# Substitutions in a minibinder against heptaprenyl pyrophosphate synthase subunit A

The target was heptaprenyl pyrophosphate synthase subunit A from Macrococcus.

Target sequence: MSFYERFLNDIDQLKKRYPFFEMIQVNQDILAQTKLLDLDDQTKCAILAIDTSMRMQDMVDDSNKDRYVLSTDLLSALFYRYLASPFQQTQYQVLTECVARQNELKQLYSQSNDPVVKEKIDNIFVTPFMA

Starting minibinder sequence: SDEELRDEVLDLKAEVLMAAALAIEAEDLDAFLDGGPPDGDPDSPEDLAKVMALLARYSAALDEAFDRGVFPSANALNRAFFRRLRRRRERRRR

Here is the predicted structure of the unmutated complex.
């Protein structure tokens, strides 16, 4: 079973457990890049969960806020679960710093509209593992 | 007050994340993530009931916080949460 099939199965379990849960399509560029990383499947699933969660936060508006904020929190919980079993301290530290850094870059992007900043935002969770 | 509601939302978010991940008490999210997962059964009726109760409280606090403008956006809420988490992590590492 591929890491993506595992991720989608876990998402199906979230939908079954929490009827309000919604998720946008996994970003296909991030999925393709994540497939190529030399990481275990749990870390790859964690990347998909947090990347999708952070993209959905940008889409929150008055019409979806109850569902989307809660759904992004459930995706974040799944991200922590992937990194906790077994605990992967290095990946945990790298990826949680990526979240903090992405939040900073989003503020910068909102003021500057700099496409270099946007590219950093879009790839934040795979960039540290590319070398 | 707006400050009390802000703190309540941030505390409930931490509790929801801990409870939803492994259906555990949300005492210390950083300690959980540093020490690995606690034992638990996410399919347990008791653990699910805890998560659903927390989600109901969190949803109500979120609705009020957004309606009052305590958080201007979901991104502002997320930034506030991780800023607080980073500060707590730094205090532990001193």

All structures, and the effects of all sequence changes, were inferred by computation rather than measured.

## Round 1: Y58L, D63A and L85A

Relative to the starting design, the predicted outcome of Y58L, D63A and L85A was a large loss. In binder helix 3, Y58 had rested against target L70 and hydrogen-bonded to target D73, a bond leucine cannot make. Binder D63 had faced the like-charged target D66, and binder L85 only grazed target Y80. The variant could not be placed reliably, so losing the tyrosine was only a plausible cause.

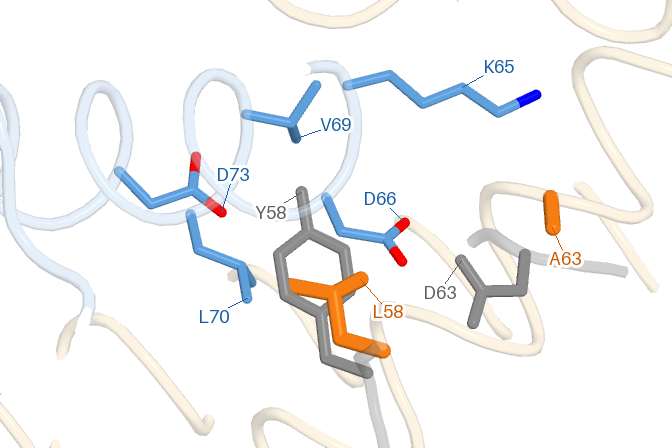
Y58L and D63A near target D66, L70 and D73, with old side chains gray, new ones orange and target residues blue. Here and below, any dashes link polar atoms that lie close in one sampled model; the discussion ignores those that don't recur across predictions.

## Round 2: D43W, N75R and R86K

D43W, N75R and R86K rendered the binder far less potent in prediction. Tryptophan could not preserve the salt bridge from loop residue D43 to target R17. In binder helix 4, N75 had hydrogen-bonded to target D58, and R86 had paired with target E97 and E104. Without a dependable model of the complex, the causes could not be separated.

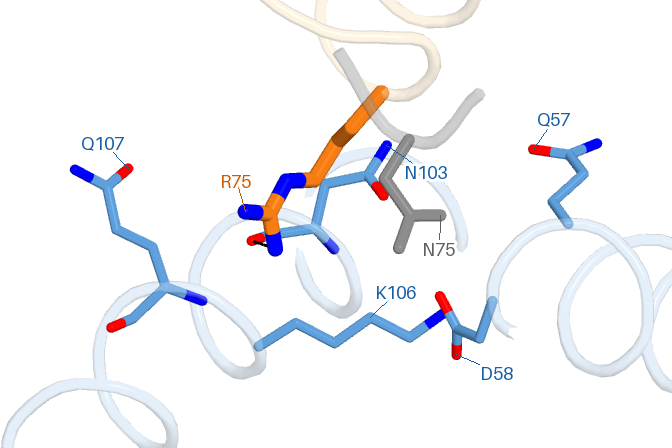
N75R near target Q57, D58 and N103.

## Round 3: N78Q

Following N78Q, predicted binding was essentially unaltered, and the starting design was retained. The longer amide in binder helix 4 still lay against target M54 and Q57 but lost the hydrogen bonds to target Q57 and N103. Those bonds appeared dispensable, although a new contact between binder L48 and target Y18 may have compensated.

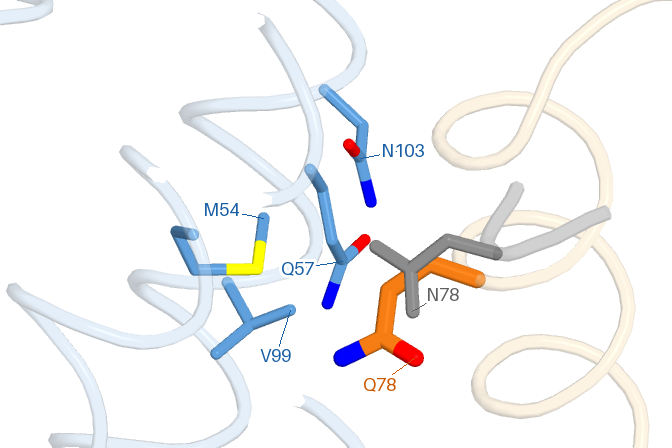
N78Q near target M54, Q57 and N103.

## Round 4: A20K, L48N and Y58R

The predictions marked A20K, L48N and Y58R as probably a far worse binder. A20, in binder helix 1, had lightly touched target Y18, L74 and A77, while binder L48 leaned on target R17. Arginine at binder position 58 might have paired with target D73, but it sacrificed the ring that covered target L70. No credible binding arrangement emerged to test this.

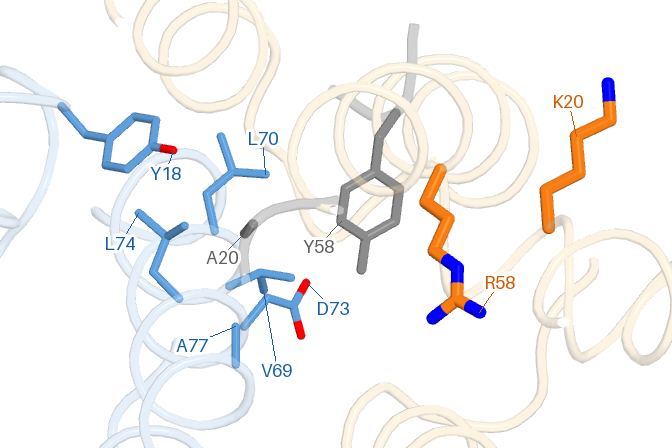
Y58R and A20K laid onto the earlier design's pose, near target Y18, L70, D73 and A77.

## Round 5: A20E, L48M and M52D

With A20E, L48M and M52D, the binder was predicted to bind more tightly, and this became the best design so far. Binder E20 reached further than alanine, settling against target Y18, L74 and A77 and forming a hydrogen bond to target Y18 and a backbone hydrogen bond with target R81. In binder helix 3, M48 kept the contact with target R17 and added a backbone hydrogen bond. Binder D52 traded methionine's contact with target Y18 for a salt bridge to target R17, which binder D43 relinquished. Acidic groups plausibly suited this arginine-bearing surface, though no substitution was isolated.

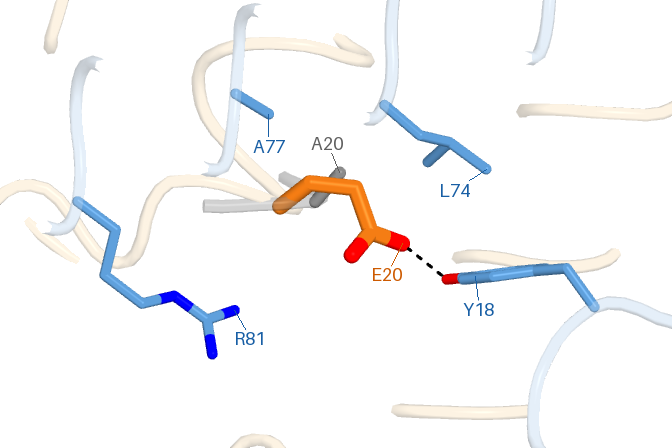
A20E near target Y18, L74, A77 and R81.

## Round 6: E20R, Y58V and R86D

Against the round 5 design, E20R, Y58V and R86D amounted to a large predicted loss. Binder R20 would bring positive charge near target R81, and valine could replace neither the reach nor the hydroxyl of binder Y58. Binder R86, by then only skimming target E97 and E104, became an acid beside acids. Each explanation remained conjecture, since the complex was too uncertain to interpret.

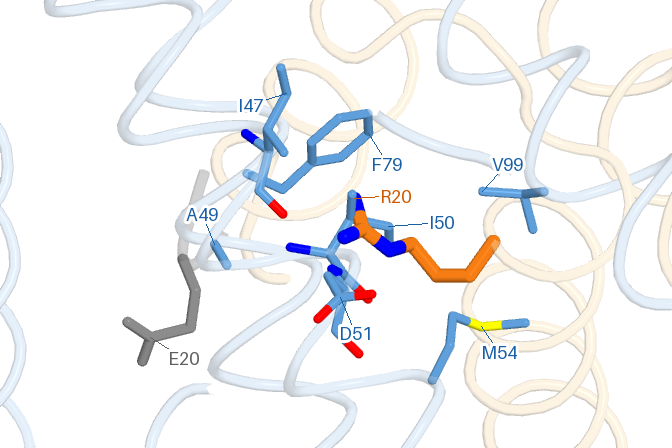
E20R laid onto the earlier design's pose, with target I50, D51, M54 and F79.

## Round 7: I24L, N75E and F82A

I24L, N75E and F82A left the binder much less potent in the model. Binder loop position 24 made no lasting contact either way. In helix 4, E75 lost the hydrogen bond to target D58, possibly through charge repulsion, and A82 no longer reached target V99. Binder N78 also lost its packing on target M54 and Q57, suggesting that this helix had loosened.

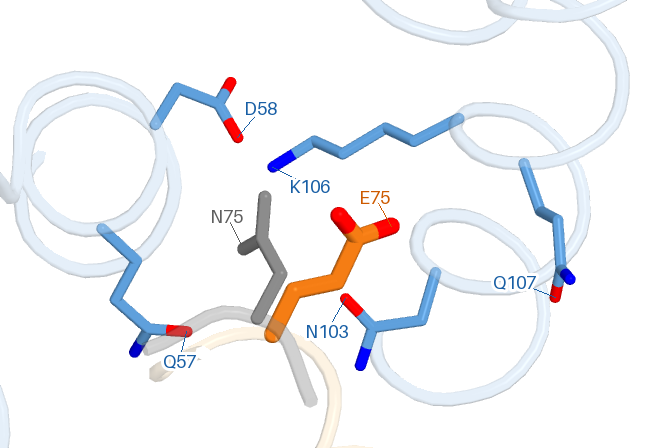
N75E near target Q57, D58 and Q107.

## Round 8: V51N, L62M and F66W

After V51N, L62M and F66W, all in binder helix 3, predicted binding was sharply reduced. V51 had brushed target R17 and Y18, L62 had covered target V69 and L70, and F66 had adjoined target V69. Tryptophan may have crowded this small hydrophobic patch, but the variant had no well-defined placement to show it.

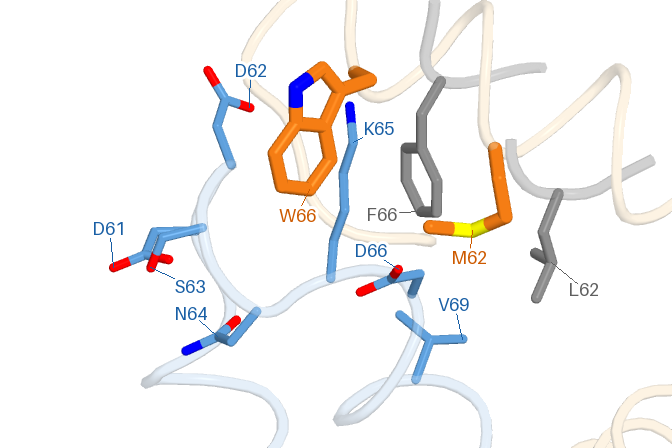
F66W and L62M laid onto the earlier design's pose, near target K65, D66 and V69.

## Round 9: E27R, N78L and R79A

The variant carrying E27R, N78L and R79A was predicted to be a much poorer binder. Binder loop residue E27 had no persistent target contact. Leucine removed the amide that binder N78 had presented to target Q57 and N103, and alanine removed the long chain that binder R79 had laid along target N103 and Q107. The complex was unresolved, and round 3 argued against blaming lost hydrogen bonds alone.

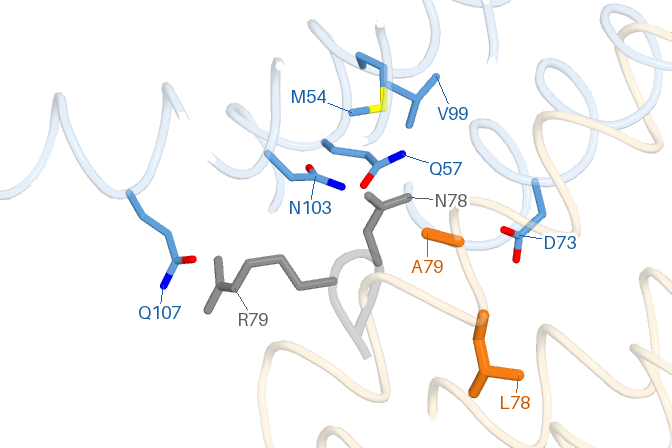
N78L and R79A laid onto the earlier design's pose, near target Q57, N103 and Q107.

## Round 10: D28L, F82W and R89H

Once D28L, F82W and R89H were introduced, the binder was expected to bind far more loosely. Binder loop residue D28 had not engaged the target. In helix 4, tryptophan may have been too bulky where F82 met target V99, and histidine too short to keep R89's hydrogen bond to target Y92. No trustworthy structure distinguished these possibilities.

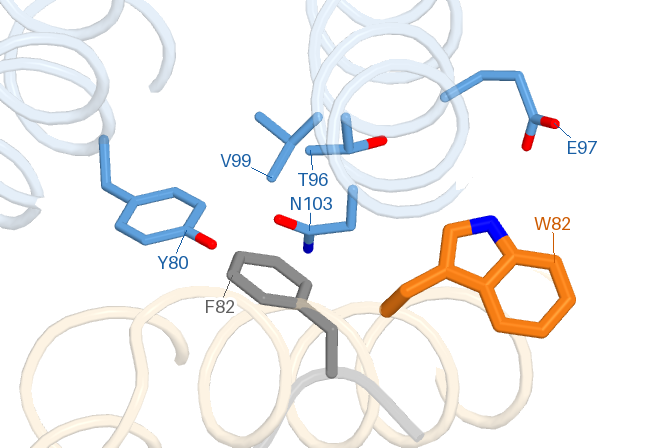
F82W laid onto the earlier design's pose, near target Y80, T96 and V99.

## Round 11: A21E, E25D and F82Y

Compared with the round 5 design, A21E, E25D and F82Y produced a predicted gain, and all were carried forward. Binder Y82 kept the contact with target V99, extended it to T96 and A100, and hydrogen-bonded to target Y80. In binder helix 1, E21 lost alanine's fit against target A77 and only grazed target R81, while loop position 25 remained unengaged. The tyrosine, adding a hydroxyl with little extra bulk, was the likeliest contributor, though it was not tested alone.

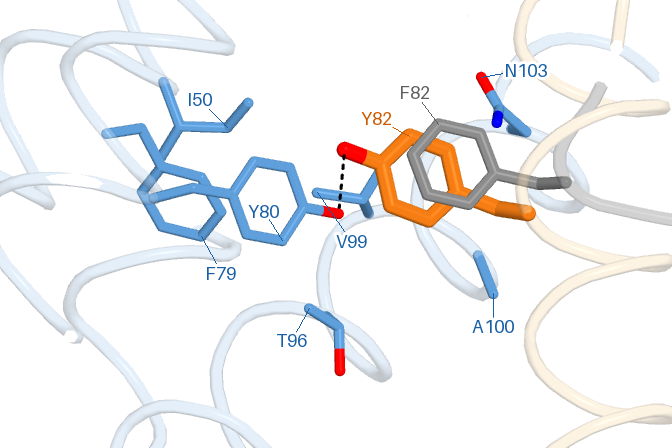
F82Y near target Y80, T96, V99 and A100.

## Round 12: E21A, L22F and P37I

E21A, L22F and P37I made the binder far less potent by prediction. In binder helix 1, E21 and L22 had only fleetingly touched target R81 and A84, respectively. Binder P37 had no stable contact, although replacing a proline can free a loop to change shape. The variant lacked a reliable bound structure, and the former contacts did not explain the loss.

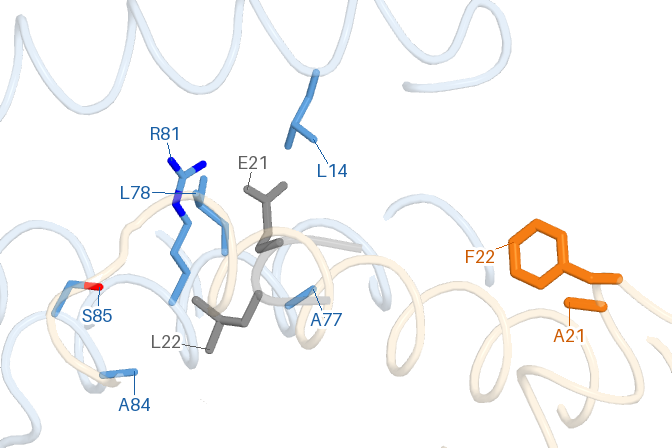
L22F and E21A laid onto the earlier design's pose, near target A77, R81 and A84.

## Round 13: E20K, A74Y and F81Y

Following E20K, A74Y and F81Y, modelled binding fell steeply. Binder position 20 showed no consistent contact before or after, and binder position 81 remained at the margin of target Y80. In helix 4, A74 had touched target V60; tyrosine also reached target Q57, V69 and T72 and hydrogen-bonded to target D73. However, binder F66 lost target V69, and binder N75 lost its bond to target D58. The large ring may have displaced its neighbours.

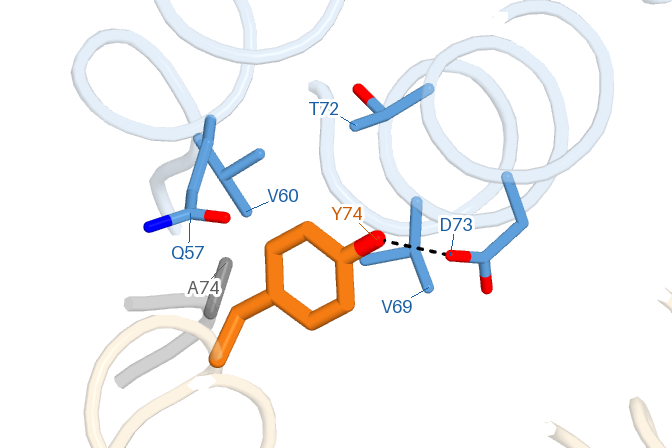
A74Y near target Q57, V60, V69 and D73.

## Round 14: E21A, L22F and L62I

The predictions identified E21A, L22F and L62I as probably a better binder, and it became the best design so far. The restored binder A21 nestled against target A77, Y80 and R81, and binder F22 made fuller contact with target A84 than leucine had. Binder I62 preserved the contact with target V69. Because round 12 shared E21A and L22F, the contrast implicated P37I as harmful, L62I as helpful, or both.

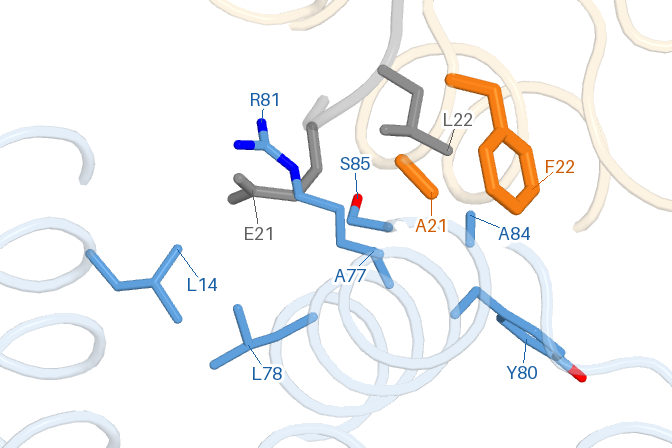
E21A and L22F near target A77, Y80, R81 and A84.

## Round 15: D47V

With D47V adopted, the binder was predicted to bind much more tightly, and the substitution was kept. Neither residue at this position in binder helix 3 made sustained contact with the target. Elsewhere, binder F22 gained target Y92, and binder R86 lost a salt bridge to target E97. The contacts did not account for so large a gain, which may have reflected an indirect effect on the binder's shape or charge.

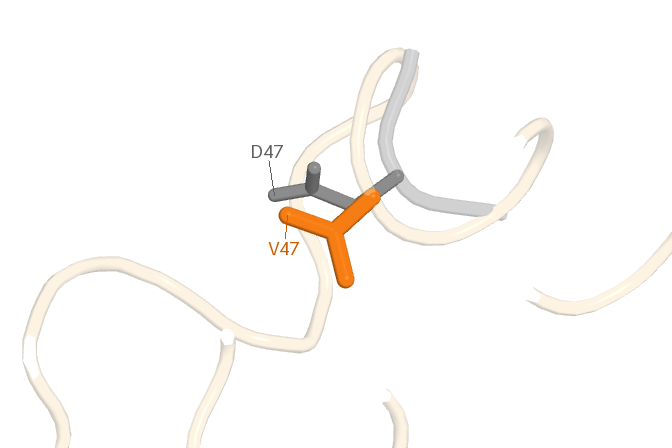
D47V, with no target residue close enough to be drawn.

## Round 16: P38E

Against the round 15 design, P38E was a predicted loss and was discarded. In the binder loop, P38 had rested on target A84, whereas glutamate found no stable partner. Binder P37 took up that contact, but binder F22 lost target Y92 and binder R83 lost a hydrogen bond to target Q107. A rigid, nonpolar ring apparently suited this spot better than a flexible acid.

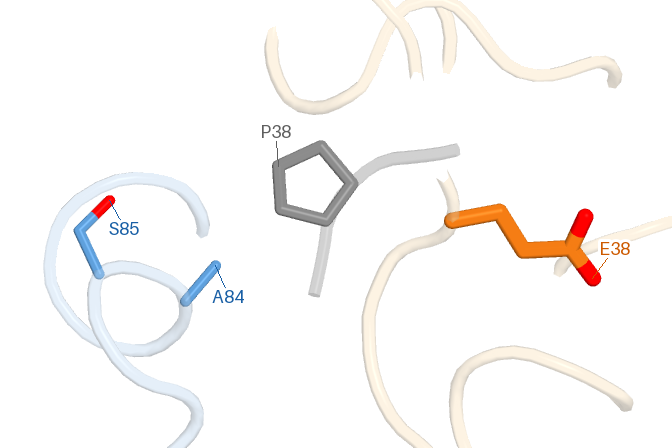
P38E near target A84 and S85.

## The final design and the target's preferences

The best design came from round 15 and was predicted to bind far better than the start. It carried A20E, L22F, E25D, D47V, L48M, M52D, L62I and F82Y.

Final sequence: SDEELRDEVLDLKAEVLMAEAFAIDAEDLDAFLDGGPPDGDPDSPEVMAKVDALLARYSAAIDEAFDRGVFPSANALNRAFYRRLRRRRERRRR

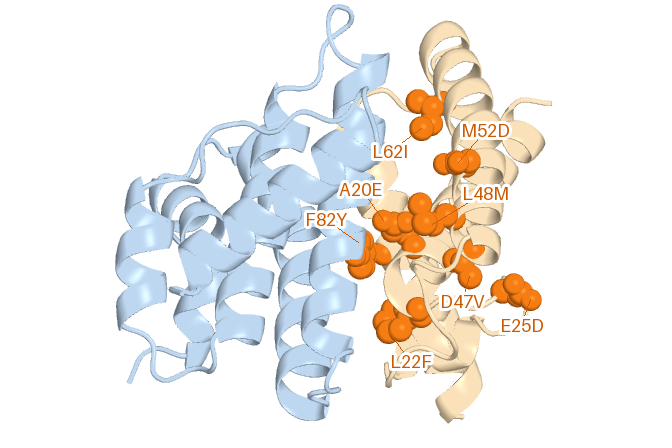
The final complex, with the target pale blue, the binder pale orange and side chains that differ from the start as orange spheres.

The predictions favored nonpolar packing supported by complementary charges, although most substitutions were assessed only in combination. In binder helix 1, they favored K13 opposite target D73, E20 beside target Y18 and R81, a small A21 against target A77, and an aromatic F22 over target Y80, A84 and Y92. In helix 3, they favored M48 and an acidic D52 at target R17, Y58 at target L70 and D73, and hydrophobic I62 and F66 around target V69. In helix 4, they favored a small A74, amides at 75 and 78 near target D58 and Q57, R79 along target N103 and Q107, and Y82 between target Y80 and V99.

The clearest single-substitution evidence favored valine over aspartate at binder position 47 and proline over glutamate at 38. More tentatively, the predictions disfavored positive charge at binder position 20, replacing Y58 or P37, extra bulk at 66 or 74, and alanine or tryptophan at 82.